Interviewer: The target is acylphosphatase from Thermogymnomonas acidicola: MGMKSYRVRFFGRVQGVNFRRSTADMARRLGVRGWVMNMPDGSVEALLQGPEERVRELVDYCRTSIRLASVTRVQLEEVEAEEFMDFTVRL

The starting antibody Fv, numbered sequentially along its heavy (HC) and light (LC) chains, is: VH: EVQLVESGGGLVQPGGSLRLSCAASGFTSDAESFHWVRQAPGKGLEWVASIYVWFGSASYADSVKGRFTISADTSKNTAYLQMNSLRAEDTAVYYCARDYGEPGEISNHGGFAYWGQGTLVTVSS VL: DIQMTQSPSSLSASVGDRVTITCRASQSVSGNFLAWYQQKPGKAPKLLIYSTSELASGVPSRFSGSRSGTDFTLTISSLQPEDFATYYCQQYHKGNRYTFGQGTKVELK

The two are predicted to dock like this:
């Protein structure tokens, strides 16, 4: 199973609700690398790198399971990216 | 024009099986989710099952879990409901439903914008 | 799972009346994932309101939705002849699960 990179944007009530930390914690648990950050328009963007099944699992977790968040839309695109060694929260 | 067309309903004895299909057409992108909702004669609406195709995740009402299986074939833009061990209380019109889909986007607006016209399943001895 | 209790189960009204239907969630919910549907005999349900208060495409502005705590309300500001139907609420829950209310029949007085 090859490594995949996805750029993902989460819309809805996703800032100020512990979204980035919850994403990072689950990413590390799943072995997904990359980053997550708040965007000026109120959305959250992430670069998610790992086995496709683990990336899909992480996106579904973020979409449905972060207690204080309400995700209304998810945009995602497979991309080419440099290799990441960990998962970071960016400001 | 967006359409959902259900098929596969009919008369079946208790303990029997049926497979329902929901063919989607006129959507501009691959289906991201499909939902089955049923309505017994003279009764209200009951959610049955959902599949979110890209995630490979399916969910079921407790009343059907272990007996029904939802699946999808994205190459045909079609969802299926395999119904096993059917009971009299499964008698209903079965509707297929969807939220809308945009290319590269998974949306959850908290409601089903598109519905088929339903297919009748009758389970009787 | 969250239960959705609609009230009233039925009501009689005249054309021009203001009609209010309530759905109550059995526990506190985060987010605004409640929808309202209209259904006429022999027809599939039609989406009226999504995300608690957003009007679906082509739905007349006399329909509106609101929320107060665990109570969600559908209001028809001035009932029209085509509005005699059964109305259902529907809540989306975490874990990709859905629950419908039991329905409210709106009949001509």
């Amino acid at each position: 199973m090859g490594m995949k990179s996805y750029r993902v944007r989460f819309f809805g009530r996703v800032q100020g609700v512990n979204f980035r930390r919850s994403t990072a914690d689950m990413a590390r648990r799943l072995g997904v690398r990359g980053w997550v950050m708040n965007m000026p328009d109120g959305s959250v963007e992430a670069l998610l790198q790992g086995p496709e099944e683990r990336v899909r699992e992480l996106v579904d977790y973020c979409r449905t399971s972060i207690r204080l968040a309400s995700v209304t839309r998810v945009q995602l695109e497979e991309v080419e990216a440099e290799e990441f060694m960990d998962f970071t929260v960016r400001l | 024009e967006v359409q959902l067309v259900e098929s596969g309903g009919g008369l079946v004895q208790p303990g029997g099986s049926l497979r329902l299909s929901c063919a989607a057409s006129g959507f501009t992108s691959d289906a991201e989710s499909f939902h089955w909702v049923r309505q017994a004669p003279g009764k209200g609406l009951e959610w049955v099952a959902s599949i979110y195709v890209w995630f490979g995740s399916a969910s079921y009402a407790d009343s059907v879990k272990g007996r029904f299986t939802i699946s999808a074939d994205t190459s045909k833009n079609t969802a299926y409901l395999q119904m096993n061990s059917l009971r009299a209380e499964d008698t209903a019109v079965y509707y297929c439903a969807r939220d809308y889909g945009e290319p590269g986007e998974i949306s959850n607006h908290g409601g089903f914008a598109y519905w088929g016209q339903g297919t009748l399943v009758t389970v009787s001895s | 799972d969250i239960q959705m209790t609609q009230s009233p189960s039925s009501l009689s009204a005249s054309v021009g009346d203001r009609v209010t239907i309530t759905c109550r969630a059995s526990q506190s919910v985060s987010g605004n994932f409640l929808a309202w549907y209209q259904q006429k005999p022999g027809k599939a349900p039609k989406l009226l309101i999504y995300s608690t208060s957003e009007l679906a495409s082509g739905v007349p502005s006399r329909f509106s939705g609101s929320r107060s705590g665990t109570d969600f309300t559908l209001t028809i500001s001035s009932l029209q002849p085509e509005d005699f139907a059964t109305y259902y609420c529907q809540q989306y829950h975490k874990g990709n699960r859905y629950t419908f209310g039991q329905g409210t029949k709106v009949e001509l007085k």

Designer: All structures and binding effects here are predictions, not experimental measurements.

Interviewer: What comes of the first step, HC Phe55 to Ile with HC His109 to Leu?

Designer: The design is predicted to bind better and becomes the parent sequence. In CDR-H2, Ile55 still lies against Asp60 and Arg63 on a target helix, though it loses the ring's contact with Val59. In CDR-H3, Leu109 reaches target Thr72, whereas histidine had no lasting partner. Either mutation could be responsible.

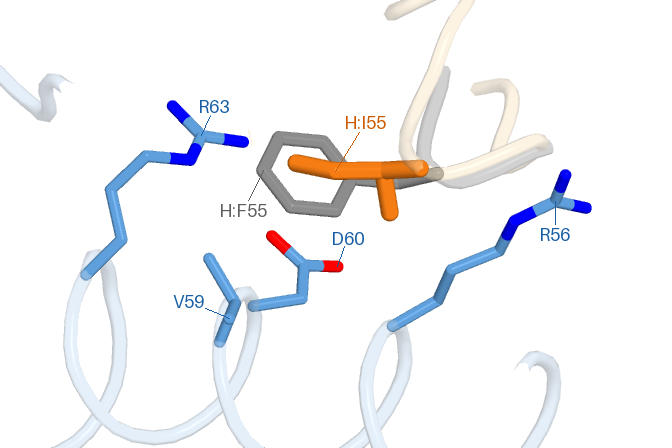
HC Phe55 to Ile, with the old side chain gray, the new one orange, and target Arg56, Val59, Asp60 and Arg63 blue. Only one of the repeated predictions is pictured each time, with dashes for its possible hydrogen bonds; only those that persist from model to model count as bonds in the text.

Interviewer: And LC Phe33 to Val with LC Asn96 to Asp?

Designer: That pair outperforms in silico and is kept. In CDR-L3, Asp96 turns a hydrogen bond with target Arg63 into a salt bridge, which may outweigh the nearby negative charge of target Asp60. In CDR-L1, Val33 only grazes target Thr72, where phenylalanine covered Ser70 through Thr72. The HC also gains contacts with target Val74 and loses some with the helix, so the cause is uncertain.

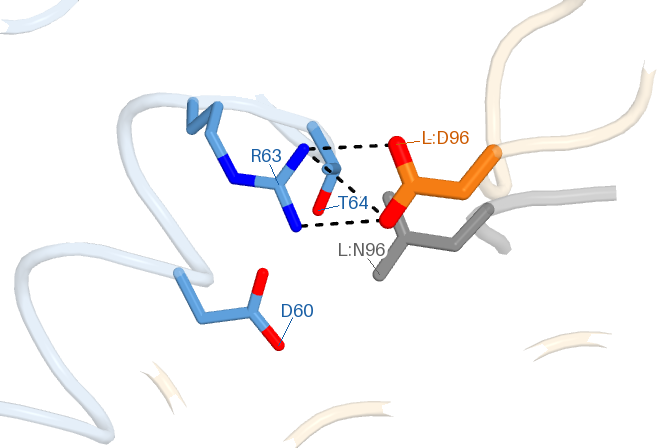
LC Asn96 to Asp beside target Asp60, Arg63 and Thr64.

Interviewer: What about HC Gly56 to Arg and HC Asn108 to Val?

Designer: They give a better predicted binder, and both carry forward. HC Arg56 rests against the target's own Arg56, adding a contact glycine lacked but bringing two positive charges together. HC Val108 touches target Arg73, as asparagine did. These contacts don't clearly explain the gain.

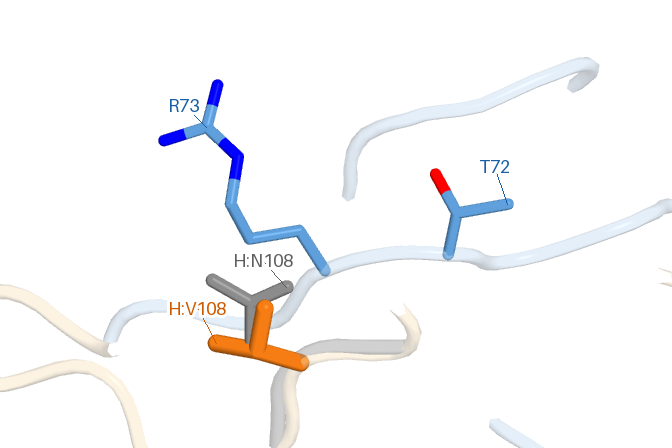
HC Asn108 to Val with target Thr72 and Arg73.

Interviewer: How does HC Trp54 to Phe fare with LC Glu54 to Ser?

Designer: It is predicted to bind far worse, so the parent sequence stays. HC Trp54 spans target Tyr6, Val55, Arg56, Val59 and Leu76. Phenylalanine keeps the backbone hydrogen bond to target Arg56 but loses both valines. LC position 54 has no stable contact either way, so I suspect the smaller ring underfills this largely hydrophobic patch.

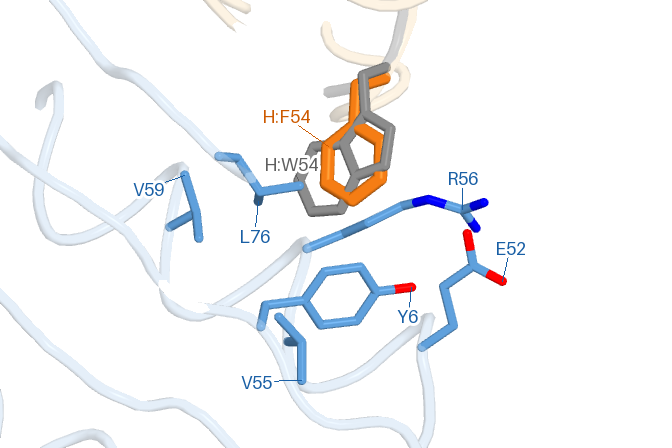
HC Trp54 to Phe among target Tyr6, Val55, Arg56, Val59 and Leu76.

Interviewer: What happens with HC Ile55 to Tyr and HC Gly104 to Val?

Designer: The design is much less likely to bind, by the model, and is dropped. In the parent sequence, HC Ile55 meets target Asp60 and Arg63, and HC Gly104 forms a backbone hydrogen bond with target Leu76. The variant cannot be placed reliably, so crowding by the larger side chains is only a guess.

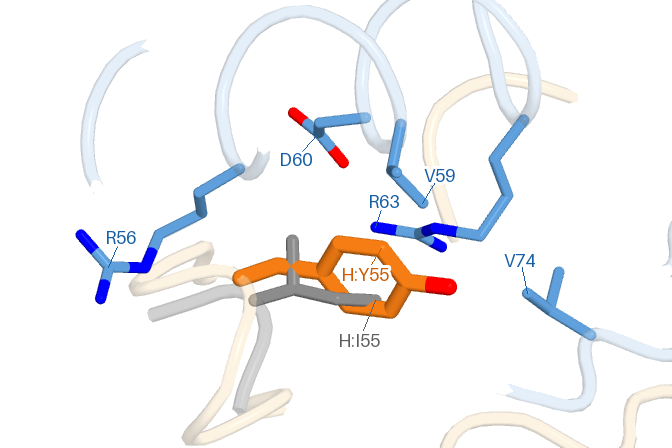
HC Ile55 to Tyr near target Val59, Asp60 and Arg63.

Interviewer: And HC Glu105 to Gln with HC Ser107 to Leu?

Designer: This step underperforms in silico and isn't kept. HC Gln105 still touches target Arg73 and Gln75 but, being neutral, loses the salt bridge to Arg73. HC Leu107 retains serine's contact and backbone hydrogen bond with target Val74. The missing charge seems the likelier cause.

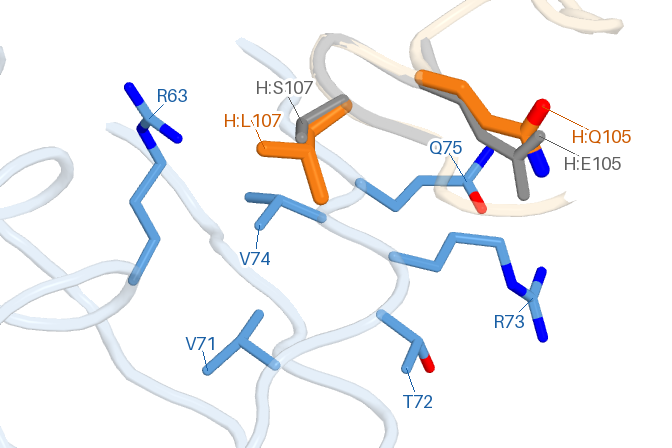
HC Glu105 to Gln and Ser107 to Leu along target Val71 through Gln75.

Interviewer: Suppose the mutations are HC Arg56 to Glu and HC Ile106 to Met?

Designer: That makes a far poorer predicted binder, and neither is retained. HC Glu56 replaces the like-charge pairing with a salt bridge to target Arg56, which looks favorable. But HC Met106, while holding target Val74, loses isoleucine's contact with Leu76, and HC Ser107 stops nestling against that valine. Branched isoleucine may fit this strand better than flexible methionine.

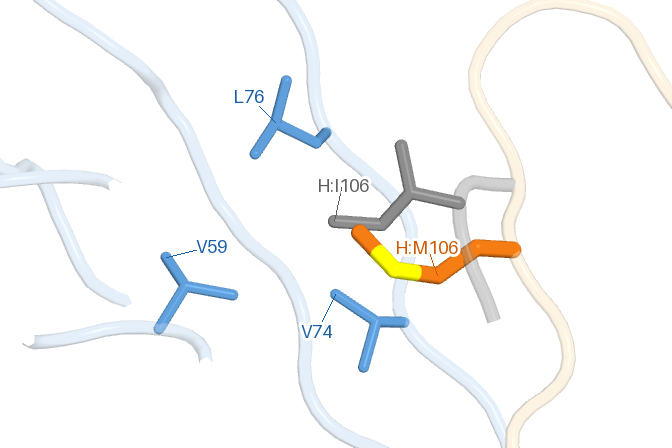
HC Ile106 to Met with target Val59, Val74 and Leu76.

Interviewer: What if HC Ile106 to Met comes with LC Gly31 to Ser?

Designer: It too is predicted to bind far worse and is set aside. Methionine again loses target Leu76, and HC Leu109 loses its backbone hydrogen bond with target Thr72. LC Ser31 gives up only a glancing contact with target Ser70. Two setbacks sharing methionine point toward it, though neither isolates it.

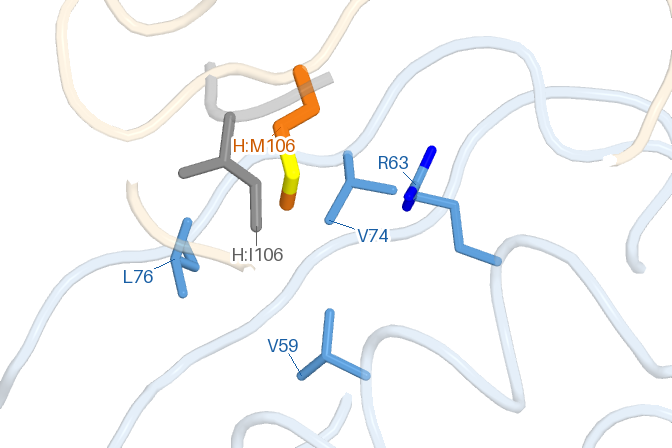
HC Ile106 to Met beside target Val59, Arg63, Val74 and Leu76.

Interviewer: How about HC Leu109 to Ile and LC Val33 to Gly?

Designer: The pair underperforms badly in silico, leaving the parent sequence unchanged. HC Ile109 keeps leucine's contact and backbone hydrogen bond with target Thr72, while LC Gly33 loses a faint touch there. Elsewhere, HC Trp54 slips off target Val55 and HC Glu105 sits less snugly on target Arg73. Such small changes don't readily explain so large a drop.

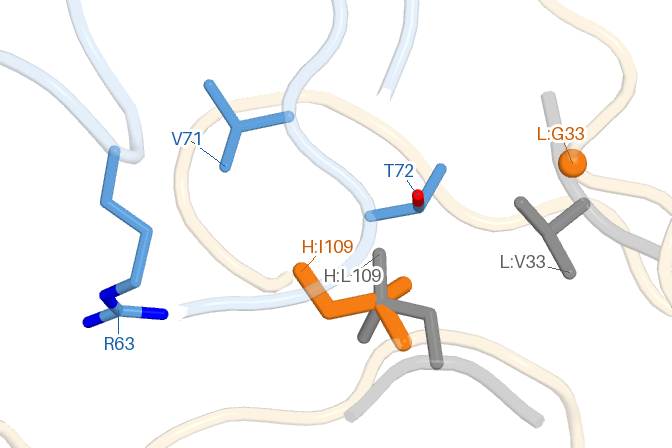
HC Leu109 to Ile and LC Val33 to Gly near target Arg63, Val71 and Thr72.

Interviewer: What follows from HC Tyr52 to Asp with HC Gly104 to Met?

Designer: By the model, it is far less likely to bind, so it is discarded. HC Tyr52 only brushed target Arg63, while HC Gly104 bonded to the backbone of target Leu76. No dependable arrangement emerges for the variant. Both replacements of this glycine accompany large losses, suggesting that the loop needs its small size or flexibility, although each had a partner mutation.

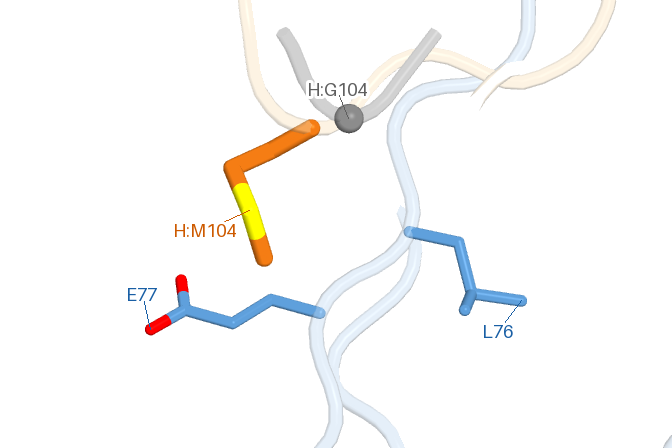
HC Gly104 to Met beside target Leu76 and Glu77.

Interviewer: And HC Ile55 to His with HC Glu105 to Ile?

Designer: The result is a much poorer predicted binder and goes no further. It puts a polar ring where isoleucine met target Asp60 and Arg63, and removes the charge that paired with target Arg73. Either could hurt, but the modelled complex is too uncertain to show new contacts.

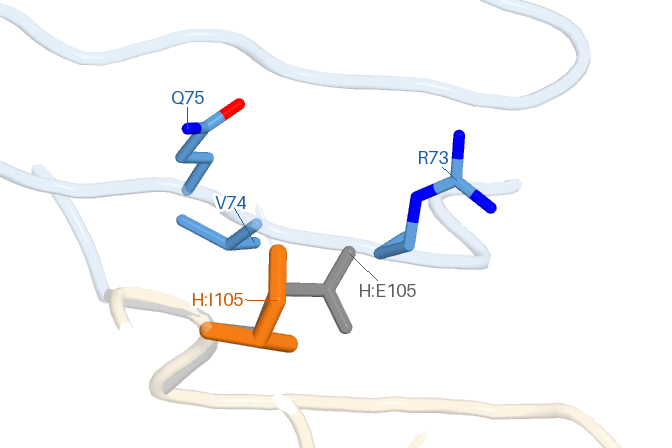
HC Glu105 to Ile with target Arg73, Val74 and Gln75.

Interviewer: What do HC Trp54 to Leu and HC Ile55 to Thr do?

Designer: The design is predicted to bind much worse, and the parent sequence stands. Of tryptophan's broad footprint, leucine keeps only target Leu76 and the backbone hydrogen bond to target Arg56. Threonine touches target Val59 and Asp60 instead of Asp60 and Arg63. CDR-H3 also loses contacts with target Val74 and Leu76, so the large ring may help seat that loop.

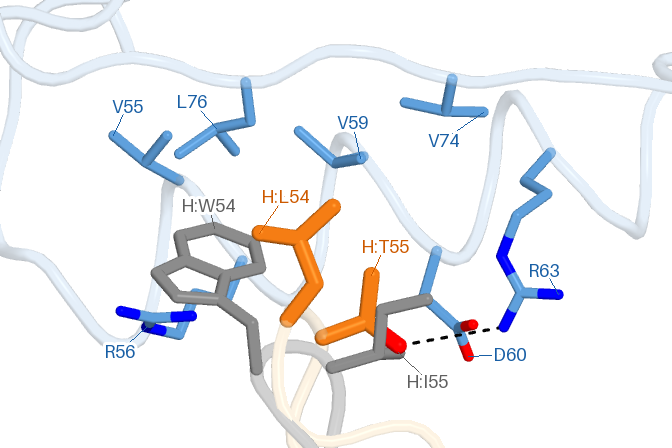
HC Trp54 to Leu and Ile55 to Thr among target Arg56, Val59, Asp60, Arg63 and Leu76.

Interviewer: How does HC Ile55 to Val with HC Asp99 to Pro turn out?

Designer: It is more likely to bind, by the model, and becomes the parent sequence. HC Val55 keeps target Asp60 and trades Arg63 for Val59, much as threonine did, but offers that hydrophobic neighbor a wholly nonpolar side chain. HC position 99 has no persistent target contact before or after. Proline might stiffen CDR-H3, but the two effects can't be separated.

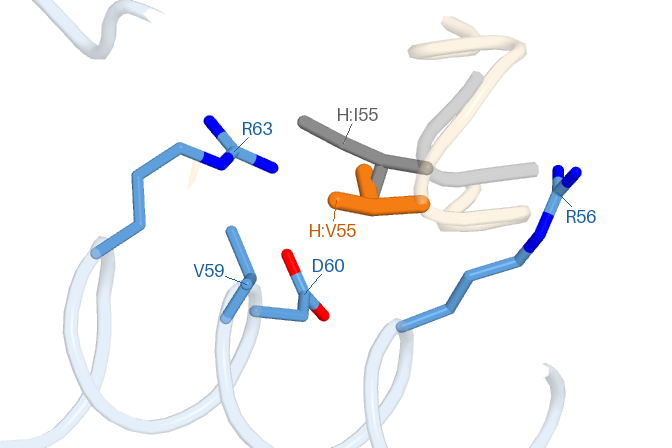
HC Ile55 to Val near target Arg56, Val59, Asp60 and Arg63.

Interviewer: And HC Val55 to Asn with HC Glu105 to Tyr?

Designer: That step greatly underperforms in silico and isn't adopted. A polar amide replaces the valine facing target Val59 and Asp60, and tyrosine cannot reproduce the salt bridge to target Arg73. Those are plausible costs, though there is no trustworthy structure to check them against.

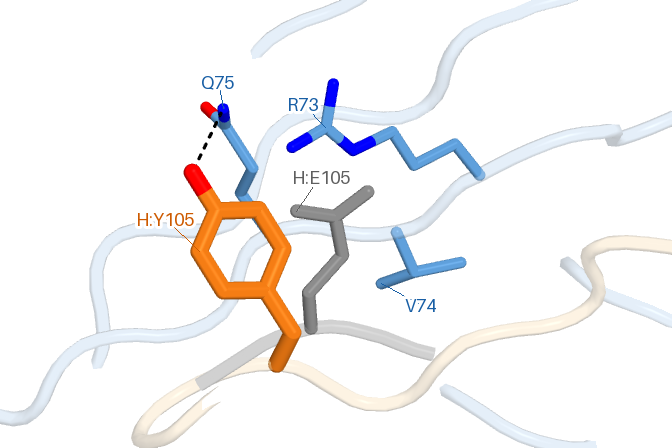
HC Glu105 to Tyr beside target Arg73, Val74 and Gln75.

Interviewer: What about HC Ser57 to Arg with HC Ser107 to Asp?

Designer: It is a far poorer predicted binder, so both serines stay. HC Arg57 swaps a hydrogen bond with target Asp60 for a salt bridge, but approaches the positive target Arg63. HC Asp107 leaves serine's partner, target Arg73, for Val74 and a salt bridge with Arg63. Meanwhile LC Asp96 loses its own bridge to that arginine, so the new charges may disrupt an existing pairing.

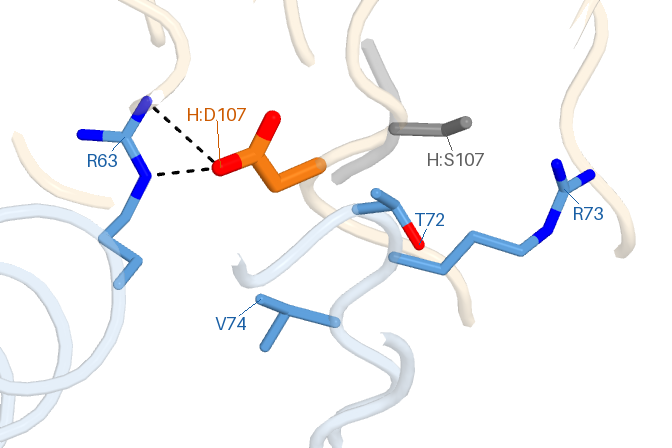
HC Ser107 to Asp with target Arg63, Thr72, Arg73 and Val74.

Interviewer: Which design comes out best overall?

Designer: The one carrying HC Val55, Arg56, Pro99, Val108 and Leu109, with LC Val33 and Asp96. It is predicted to bind far better than the start, with a confidently modelled interface: VH: EVQLVESGGGLVQPGGSLRLSCAASGFTSDAESFHWVRQAPGKGLEWVASIYVWVRSASYADSVKGRFTISADTSKNTAYLQMNSLRAEDTAVYYCARPYGEPGEISVLGGFAYWGQGTLVTVSS VL: DIQMTQSPSSLSASVGDRVTITCRASQSVSGNVLAWYQQKPGKAPKLLIYSTSELASGVPSRFSGSRSGTDFTLTISSLQPEDFATYYCQQYHKGDRYTFGQGTKVELK

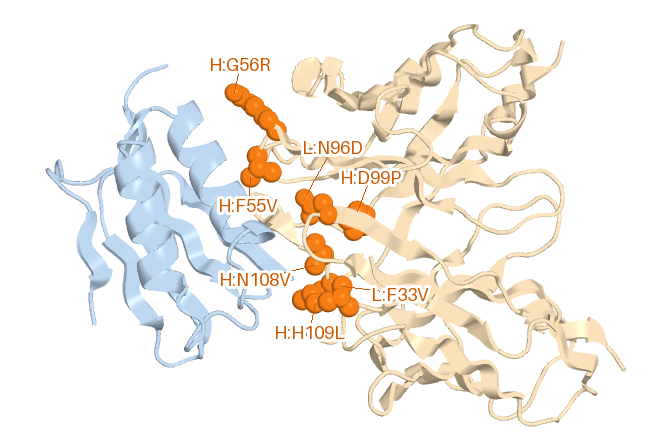
The whole final complex, with the target pale blue, the binder pale orange and side chains that differ from the start as orange spheres.

Interviewer: So what does this target want from a binder?

Designer: The predictions favor CDR-H3 running along the target strand, with HC Gly104, Ile106 and Val108 making backbone hydrogen bonds to target Leu76, Val74 and Thr72. In that loop they favor glycine at 104, a negative charge at 105 for target Arg73, isoleucine at 106 against target Leu76, and leucine at 109 against target Thr72.

At the helix, they favor a large aromatic, HC Trp54, beside a compact, branched, nonpolar residue at HC 55. HC Ser57 hydrogen-bonds to target Asp60, LC Asp96 pairs with target Arg63, and LC Lys94 bonds to the target loop's backbone at Ile66, Arg67 and Ala69.

They disfavor shrinking HC Trp54, polar residues at HC 55, bulk at HC 104, neutralizing HC Glu105, methionine at HC 106, and extra charges around target Arg63. Since every mutation comes paired with another, each of these preferences remains an inference.